Researcher: The target is a GntR family transcriptional regulator: MLIRLSDGSPASIAEQISFQIRLAVSRGDVAVGEKLPSARDLAASLDVNMHTVLRAYDSLREAGVIALSRGRGATVVGGDEPGVRDVLEAVAAMVAEAARAGISPRELAGIVKGMETT

The starting binder is a nanobody: EVQLVESGGGLVQPGGSLTLSCAASGFTVSDYYNAWYRQAPGKKRELVAGISDDGSTRYMDSVKGRFTISRDNAKNSVYLQMNSLRAEDTAVYYCATFIWTDSSSRVVWGQGTLVTVSS

Folding the sequences together gives this model.
Amino acid sequence: MLIRLSDGSPASIAEQISFQIRLAVSRGDVAVGEKLPSARDLAASLDVNMHTVLRAYDSLREAGVIALSRGRGATVVGGDEPGVRDVLEAVAAMVAEAARAGISPRELAGIVKGMETT
Amino acid sequence: EVQLVESGGGLVQPGGSLTLSCAASGFTVSDYYNAWYRQAPGKKRELVAGISDDGSTRYMDSVKGRFTISRDNAKNSVYLQMNSLRAEDTAVYYCATFIWTDSSSRVVWGQGTLVTVSS
């Protein structure tokens, strides 16, 4: 599982981590029963504060994607429902295409929000 | 030997109810995360409901308000009460327990019990 953080994203570091893990689970790159890295190990790998990773893991726990156990382990227990999974994958594809076209994540977010106001 | 055995599946009409049971042996269910999953033909196995060692419960949106996960520690068993059943709930239902150590995690699966919702 590869996580790439962006300074140019309007999303927080914790939001970027949680979304990319959700996407990895939806694609089957991380399976039910697989253990995620400890928050300490992931924070060291990403060069971020450990509390940021803990916030991301708590968000994943709230969404039902992981379970946390005694001893600070995180294990994948589920993925998003099929409909949500399809949306996550479509969004990932759209973001990649927007990047190629020089459309920033902030610009893309504005386009999506503009569609909602109708 | 660590084992989970499901029971309680069957044929039921839409709007009906079923209670699934999962009897555990070789470990104590209240020590671990327990969950029910389901798999419809041609689809991936999906999480339905989970119950943590502290008793906290989680449900996927599609079943929230209709299904209830619980456990009975004296019987070392996990249950899924399914109410207001719909055709889309038709699946093989699996009980699972996530047995964790400091260095690893392991999922124990039952063999599954079929639930068919059809008029």

Where do they meet?

Modeller: The site centres on target strands carrying Ala67, Ser69, Arg72 and Thr75, flanked by loop residues Val32, Lys35 and Val77 and a helix bearing Arg61. The binder's Tyr33 in CDR1, Phe98 and Trp100 in CDR3, and framework Tyr37 and Leu47 cover its largely nonpolar part. Numbering is sequential along each chain, with no antibody scheme. All structures and outcomes here are computed predictions, untested by experiment.

Researcher: Binder Ser52, in CDR2, has no steady contact. Does S52N improve predicted binding?

Modeller: Yes, and this variant becomes the parent sequence, on which further swaps are made. Asn52 hydrogen-bonds to the backbone of target Leu68, probably because its amide reaches farther than serine's hydroxyl.

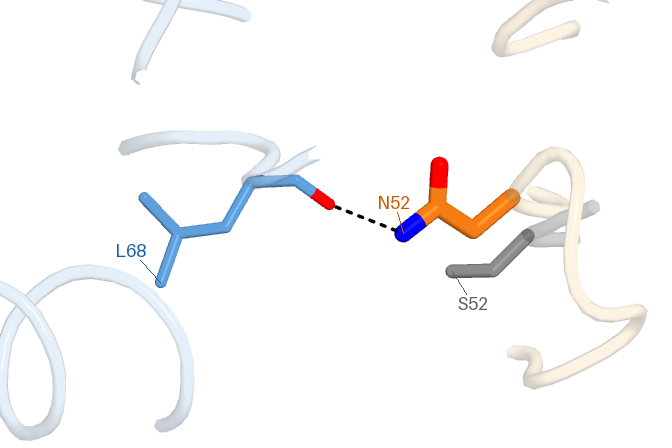
S52N beside target Leu68, with the old side chain gray, the new one orange and target residues blue. The close-ups each come from a single predicted structure, whose polar contacts are dashed; the description keeps to bonds found in a majority of the models.

Researcher: Binder Ser105, in CDR3, hydrogen-bonds to the target's Gly33 backbone and rests against Lys35. Is S105T an upgrade or a downgrade?

Modeller: A predicted downgrade, so it is dropped. Thr105 touches target Gly33 and Thr75 but lacks that hydrogen bond, and binder Asp31 and Asp53 lose polar contacts. The added methyl may shift how the loops sit in this background.

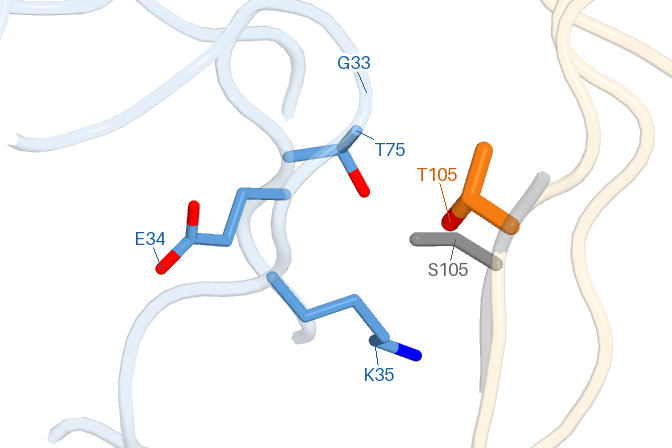
S105T with target Gly33, Lys35 and Thr75.

Researcher: Binder Asp102, in CDR3, only grazes target Lys35, Gly71 and Arg72. Does D102E make the association less stable?

Modeller: No, it is predicted to become more stable, and the swap is kept. Glu102 lies against target Gly71 and Arg72, its backbone hydrogen-bonding to Lys35 and Arg72. Binder Asp54 also gains a salt bridge to target Arg61. The longer side chain may help seat the loop.

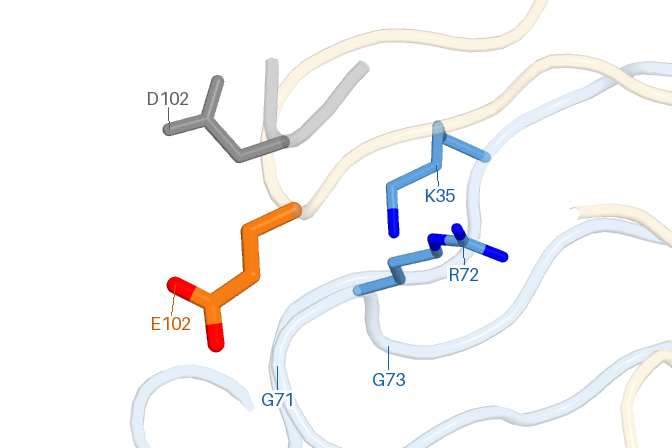
D102E with target Lys35, Gly71 and Arg72.

Researcher: Binder Arg58, in CDR2, contacts target Ala63 and Gly64, while binder Ile99 has no steady partner. Binder Trp100 spans the target strands from Ala67 to Thr75, and binder Ser105 meets target Gly33, Lys35 and Thr75. Is R58N+I99L+W100M+S105T an improvement?

Modeller: Yes, a predicted improvement, and the new parent sequence. Met100 covers target Ala67, Arg72 and Thr75, with a backbone hydrogen bond to Arg72. Thr105 nestles against target Thr75 and hydrogen-bonds to it, Asn58 stays on target Gly64, and Leu99 has no steady contact. Flexible methionine may let threonine fit where it previously hurt, but no single swap can take the credit.

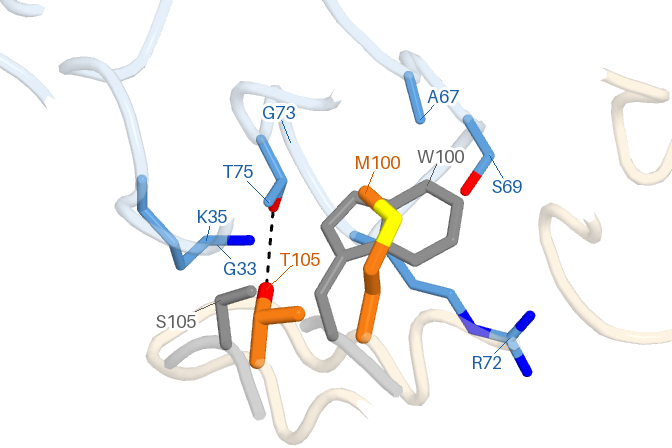
W100M and S105T with target Ala67, Arg72 and Thr75.

Researcher: Binder Asp31, in CDR1, bonds through its backbone to target Arg72. Binder Asn58 and Thr105 meet target Gly64 and Thr75 respectively, and binder Ser103 brushes target Lys35. Is D31E+N58Q+S103Y+T105Q an upgrade or a downgrade?

Modeller: A large predicted downgrade, so the parent sequence stands. Gln58 hydrogen-bonds to the target backbone at Arg61 and Ile66, but Glu31 and Tyr103 find no steady partner, and Gln105 leaves target Thr75 for Lys35. Binder Asp54 loses its salt bridge. The lost polar contacts plausibly outweigh the new ones.

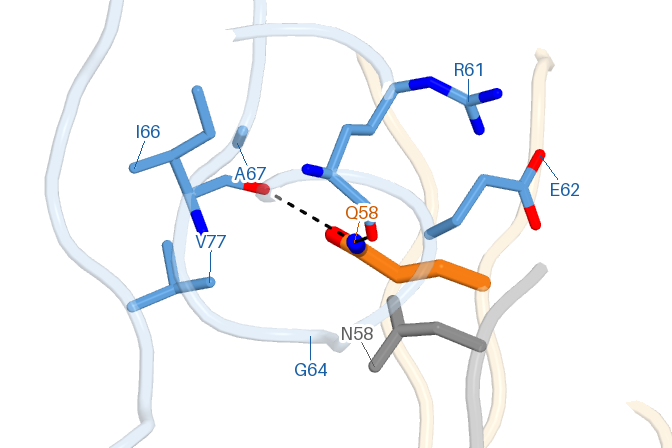
N58Q with target Arg61, Gly64 and Ile66.

Researcher: Binder Tyr32, in CDR1, leans on target Arg72. Does Y32F destabilize the association?

Modeller: No, predicted stability is about the same, and tyrosine stays. Phe32 makes the same contact, suggesting that the hydroxyl adds little.

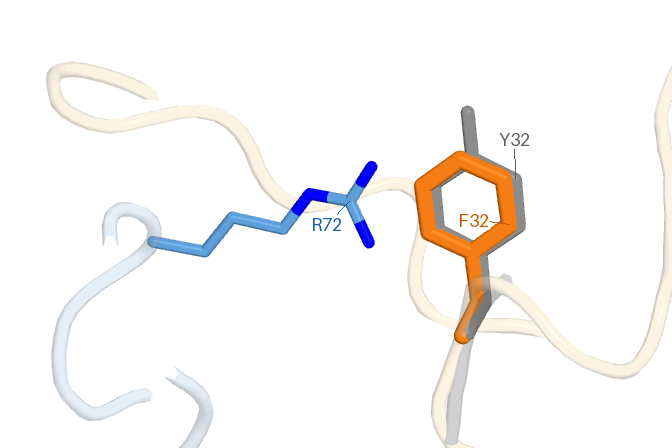
Y32F beside target Arg72.

Researcher: Binder Asn52 now rests against target Arg61. Does the reversal N52S improve binding?

Modeller: No; predicted binding is neither better nor worse, and asparagine stays. Ser52 has no steady contact, and binder Asp54 loses its salt bridge to target Arg61. Asparagine's earlier advantage seems to depend on the surrounding sequence.

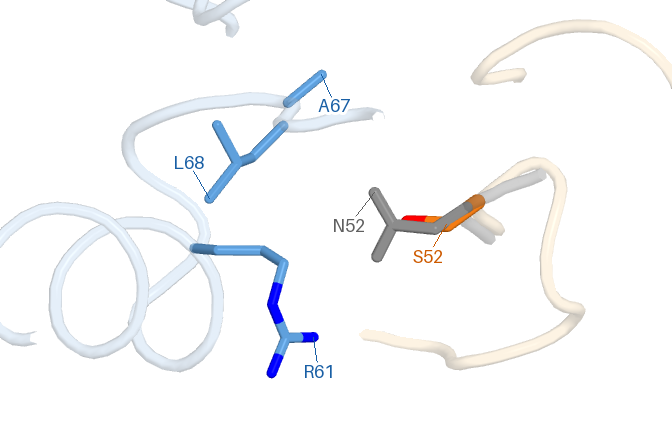
N52S with target Arg61, Ala67 and Leu68.

Researcher: The backbone of binder Thr101, in CDR3, hydrogen-bonds to target Lys35. Is T101D an upgrade or a downgrade?

Modeller: Neither; a predicted sideways move that is not kept. Asp101 retains the bond, presumably because it needs only the main chain, and its charge forms no salt bridge.

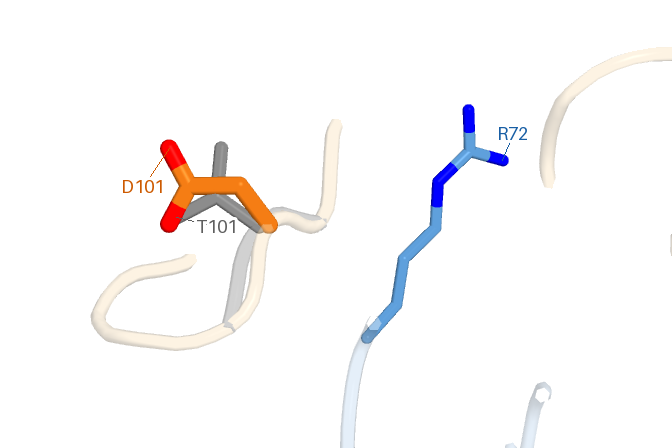
T101D near target Arg72.

Researcher: Binder Ser104, in CDR3, scarcely reaches target Lys35. Does S104T make the complex less stable?

Modeller: No, computed stability hardly changes, and serine stays. Thr104 remains just as peripheral, which may explain why. Binder Glu102 and Thr105 gain hydrogen bonds without evident benefit.

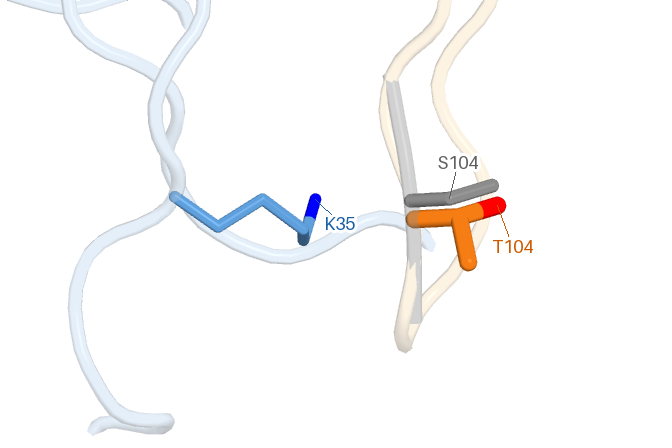
S104T near target Lys35.

Researcher: Binder Tyr33 sits on target Ala67 and Val77. Is Y33F an improvement?

Modeller: No; expected binding is much the same, so tyrosine remains. Phe33 covers the same nonpolar pair, which suggests the ring does the work.

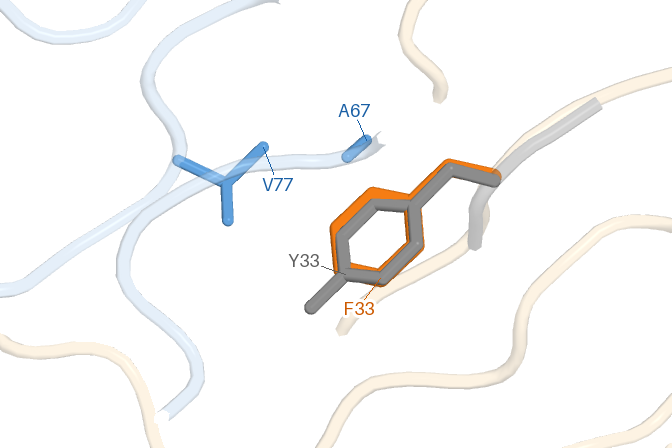
Y33F with target Ala67 and Val77.

Researcher: Binder Phe98 lies against target Val32, Thr75 and Val77. Is F98R an upgrade or a downgrade?

Modeller: A large predicted downgrade, and it is discarded. The variant cannot be placed reliably on the target, so its contacts are unknown. Arginine probably brings a charge that is costly to bury into a patch suited to a hydrophobic ring.

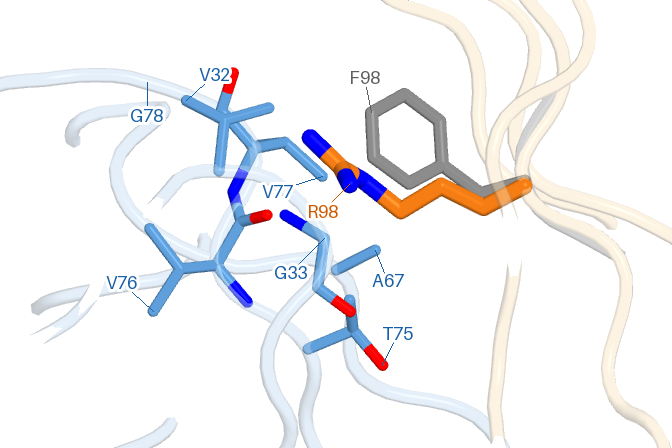
F98R laid onto the earlier design's pose, with target Val32, Thr75 and Val77.

Researcher: In the current parent sequence, binder Glu102 only skims target Lys35, Gly71 and Arg72. Does E102D weaken the association?

Modeller: No, modelled stability is about the same, and glutamate stays. Asp102 skims the same residues. The extra length apparently matters less in this version of the loop.

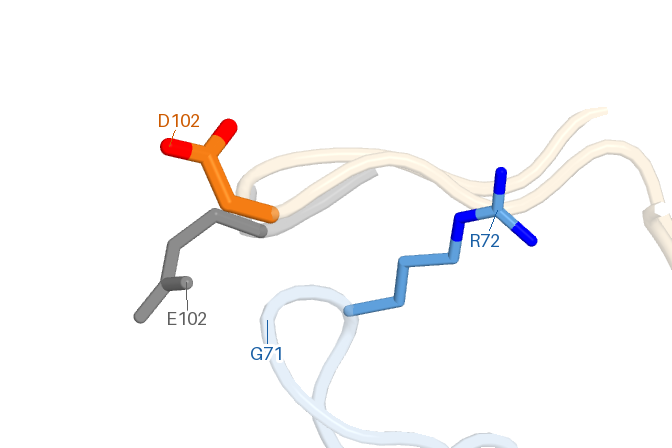
E102D with target Gly71 and Arg72.

Researcher: Binder Asn58 touches target Gly64, binder Thr101 and Ser104 lie by target Lys35, and binder Thr105 bonds to target Thr75. Does N58K+T101D+S104M+T105V improve binding?

Modeller: No, it is a large predicted regression and is set aside. Lys58 touches target Ala63 and Gly64, while Asp101 and Met104 behave like their predecessors. Val105 meets target Lys35 and Thr75 but has no hydroxyl for the hydrogen bond, and binder Tyr32 loses target Arg72. Either loss may contribute, though only T101D has been seen alone, when it is neutral.

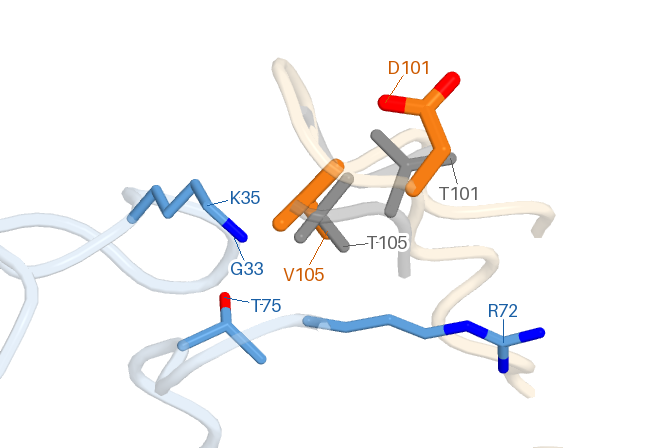
T105V and T101D with target Lys35, Arg72 and Thr75.

Researcher: Binder Met100 covers target Ala67, Arg72 and Thr75. The binder's Glu102 and Ser104 make glancing contacts, and its Thr105 bonds to target Thr75. Is M100Y+E102D+S104T+T105V an upgrade or a downgrade?

Modeller: A steep predicted downgrade, so nothing carries forward. Tyr100 touches target Ser69 and Arg72, leaving Ala67 and Thr75. Val105 lacks the hydrogen bond, and binder Tyr32 again loses its contact. Since E102D and S104T are neutral alone, suspicion falls on positions 100 and 105.

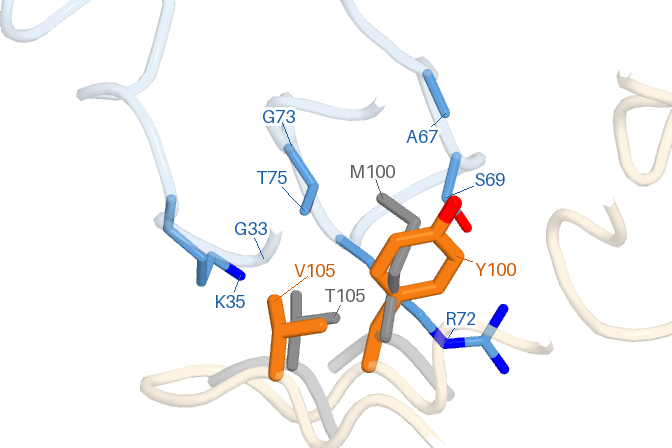
M100Y and T105V with target Ala67, Ser69, Arg72 and Thr75.

Researcher: Binder Tyr32 and Met100 both touch target Arg72, while binder Asn52 and Thr101 meet target Arg61 and Lys35 respectively. Does Y32Q+N52E+M100A+T101L make the association less stable?

Modeller: Yes, far less stable in the prediction, and the parent sequence stands. Glu52 gains a salt bridge to target Arg61 and contacts with Ala67 and Leu68, but binder Gln32, Ala100 and Leu101 hardly reach the target. The CDR2 gains seemingly cannot replace the lost packing and backbone bonds.

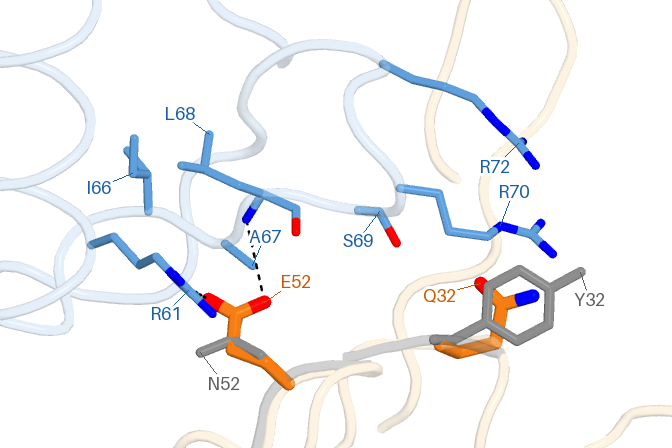
N52E and Y32Q with target Arg61, Leu68, Arg70 and Arg72.

Researcher: Binder Asn52 rests on target Arg61, binder Met100 and Thr105 share target Thr75, and binder Glu102 is loosely engaged. Is N52D+M100F+E102D+T105V an improvement?

Modeller: No, a large computed regression, and it is dropped. Asp52 and Asp102 make only faint contacts, and Val105 packs without hydrogen bonding. Phe100 touches target Ser69 and Thr75, while target Arg72 loses its contacts with binder positions 31, 32 and 100. A rigid ring may fit this loop poorly, though its effect is not isolated.

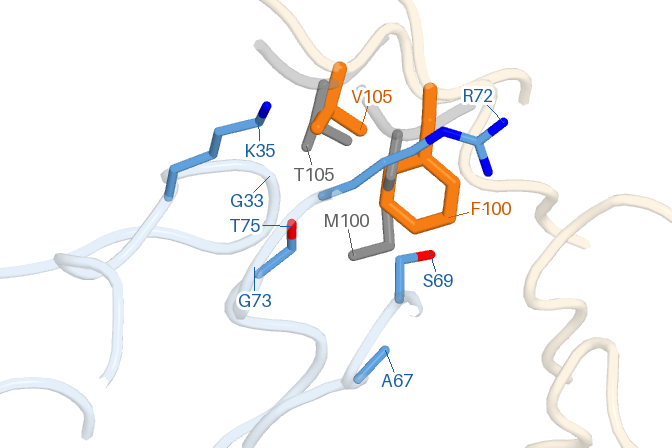
M100F and T105V with target Ser69, Arg72 and Thr75.

Researcher: Binder Tyr33 covers target Ala67 and Val77, and binder Ser56, in CDR2, grazes target Arg61. Binder Thr101 bonds to target Lys35, which binder Ser103 brushes. Is Y33L+S56L+T101Y+S103Y an upgrade or a downgrade?

Modeller: A large predicted downgrade, and it is not kept. No dependable binding arrangement emerges, so contacts cannot explain it. Losing the ring at 33 and crowding the loops with bulky side chains are both possible causes.

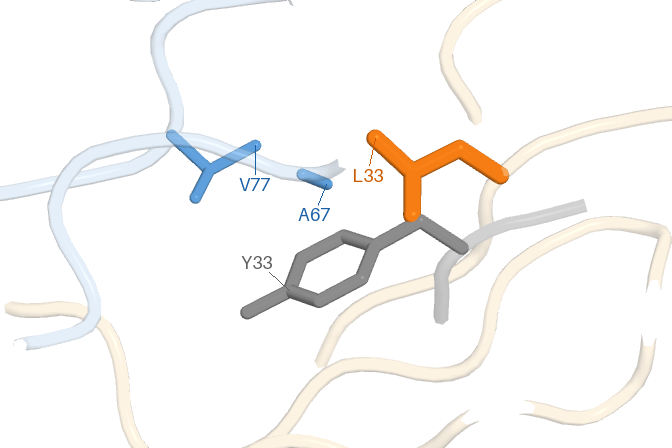
Y33L with target Ala67 and Val77.

Researcher: Binder Glu102 still lightly touches target Lys35, Gly71 and Arg72. Does E102M destabilize the complex?

Modeller: No, predicted stability is about the same, and glutamate remains. Met102 settles against target Gly71 and Arg72, suggesting that a negative charge is unnecessary here despite the basic neighbours.

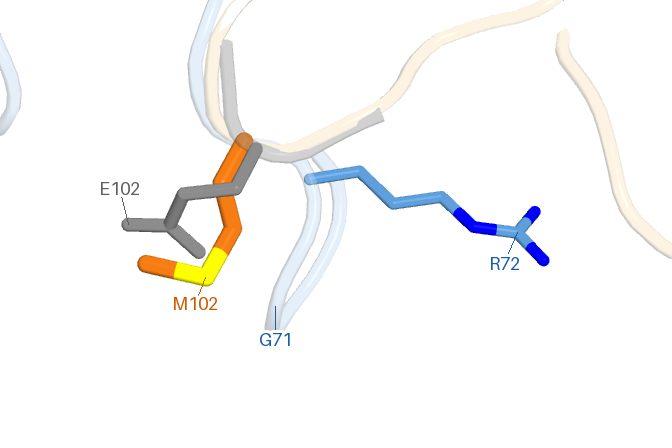
E102M with target Gly71 and Arg72.

Researcher: Binder Asn52 meets target Arg61, binder Met100 covers target Ala67, Arg72 and Thr75, and binder Glu102 and Ser104 skim target Lys35. Does N52D+M100F+E102D+S104G improve binding?

Modeller: No, predicted binding is far worse, and the parent sequence stands. Asp52, Asp102 and Gly104 hardly engage. Phe100 again sits on target Ser69 and Thr75, and binder Asp31 and Tyr32 lose target Arg72. This happens with binder Thr105 intact, pointing toward M100F or N52D, although glycine could also loosen the loop.

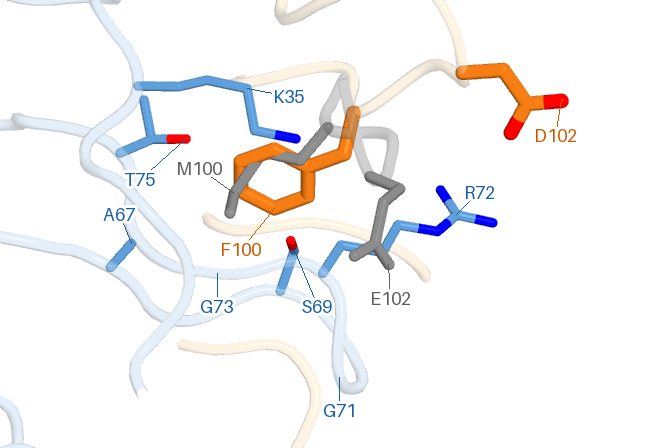
M100F and E102D with target Ala67, Ser69, Arg72 and Thr75.

Researcher: Which design is best overall?

Modeller: The one carrying S52N+R58N+I99L+W100M+D102E+S105T. It is predicted to bind far better than the start, with a confidently modelled interface: EVQLVESGGGLVQPGGSLTLSCAASGFTVSDYYNAWYRQAPGKKRELVAGINDDGSTNYMDSVKGRFTISRDNAKNSVYLQMNSLRAEDTAVYYCATFLMTESSTRVVWGQGTLVTVSS

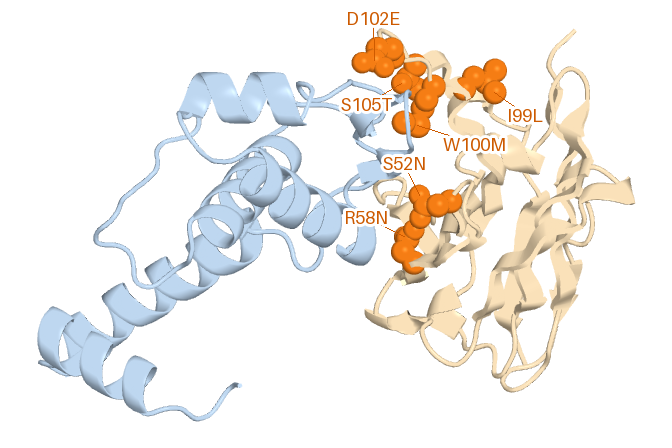
The whole final complex, with the target pale blue, the binder pale orange and side chains that differ from the start as orange spheres.

Researcher: What does this target want from a binder?

Modeller: The predictions favor hydrophobic cover over target Val32, Ala67, Thr75 and Val77. Binder Phe98 and an aromatic ring at 33 supply it, with framework Leu47 alongside and Tyr37 hydrogen-bonding to the target's Val77 backbone. They also favor holding target Arg72 with a ring at binder position 32, methionine at 100, and backbone bonds from 31 and 100. Binder Thr105 suits target Thr75 in the final loop, though it hurts when introduced alone. The evidence for both Met100 and Thr105 comes from combined swaps.

Binder positions 52, 101, 102 and 104 tolerate the single swaps tried in the final background, and extra polar contacts do not reliably help. The predictions argue against arginine at 98, and against combinations that put alanine, phenylalanine or tyrosine at 100, remove the hydroxyl at 105, or give up the rings at 32 and 33.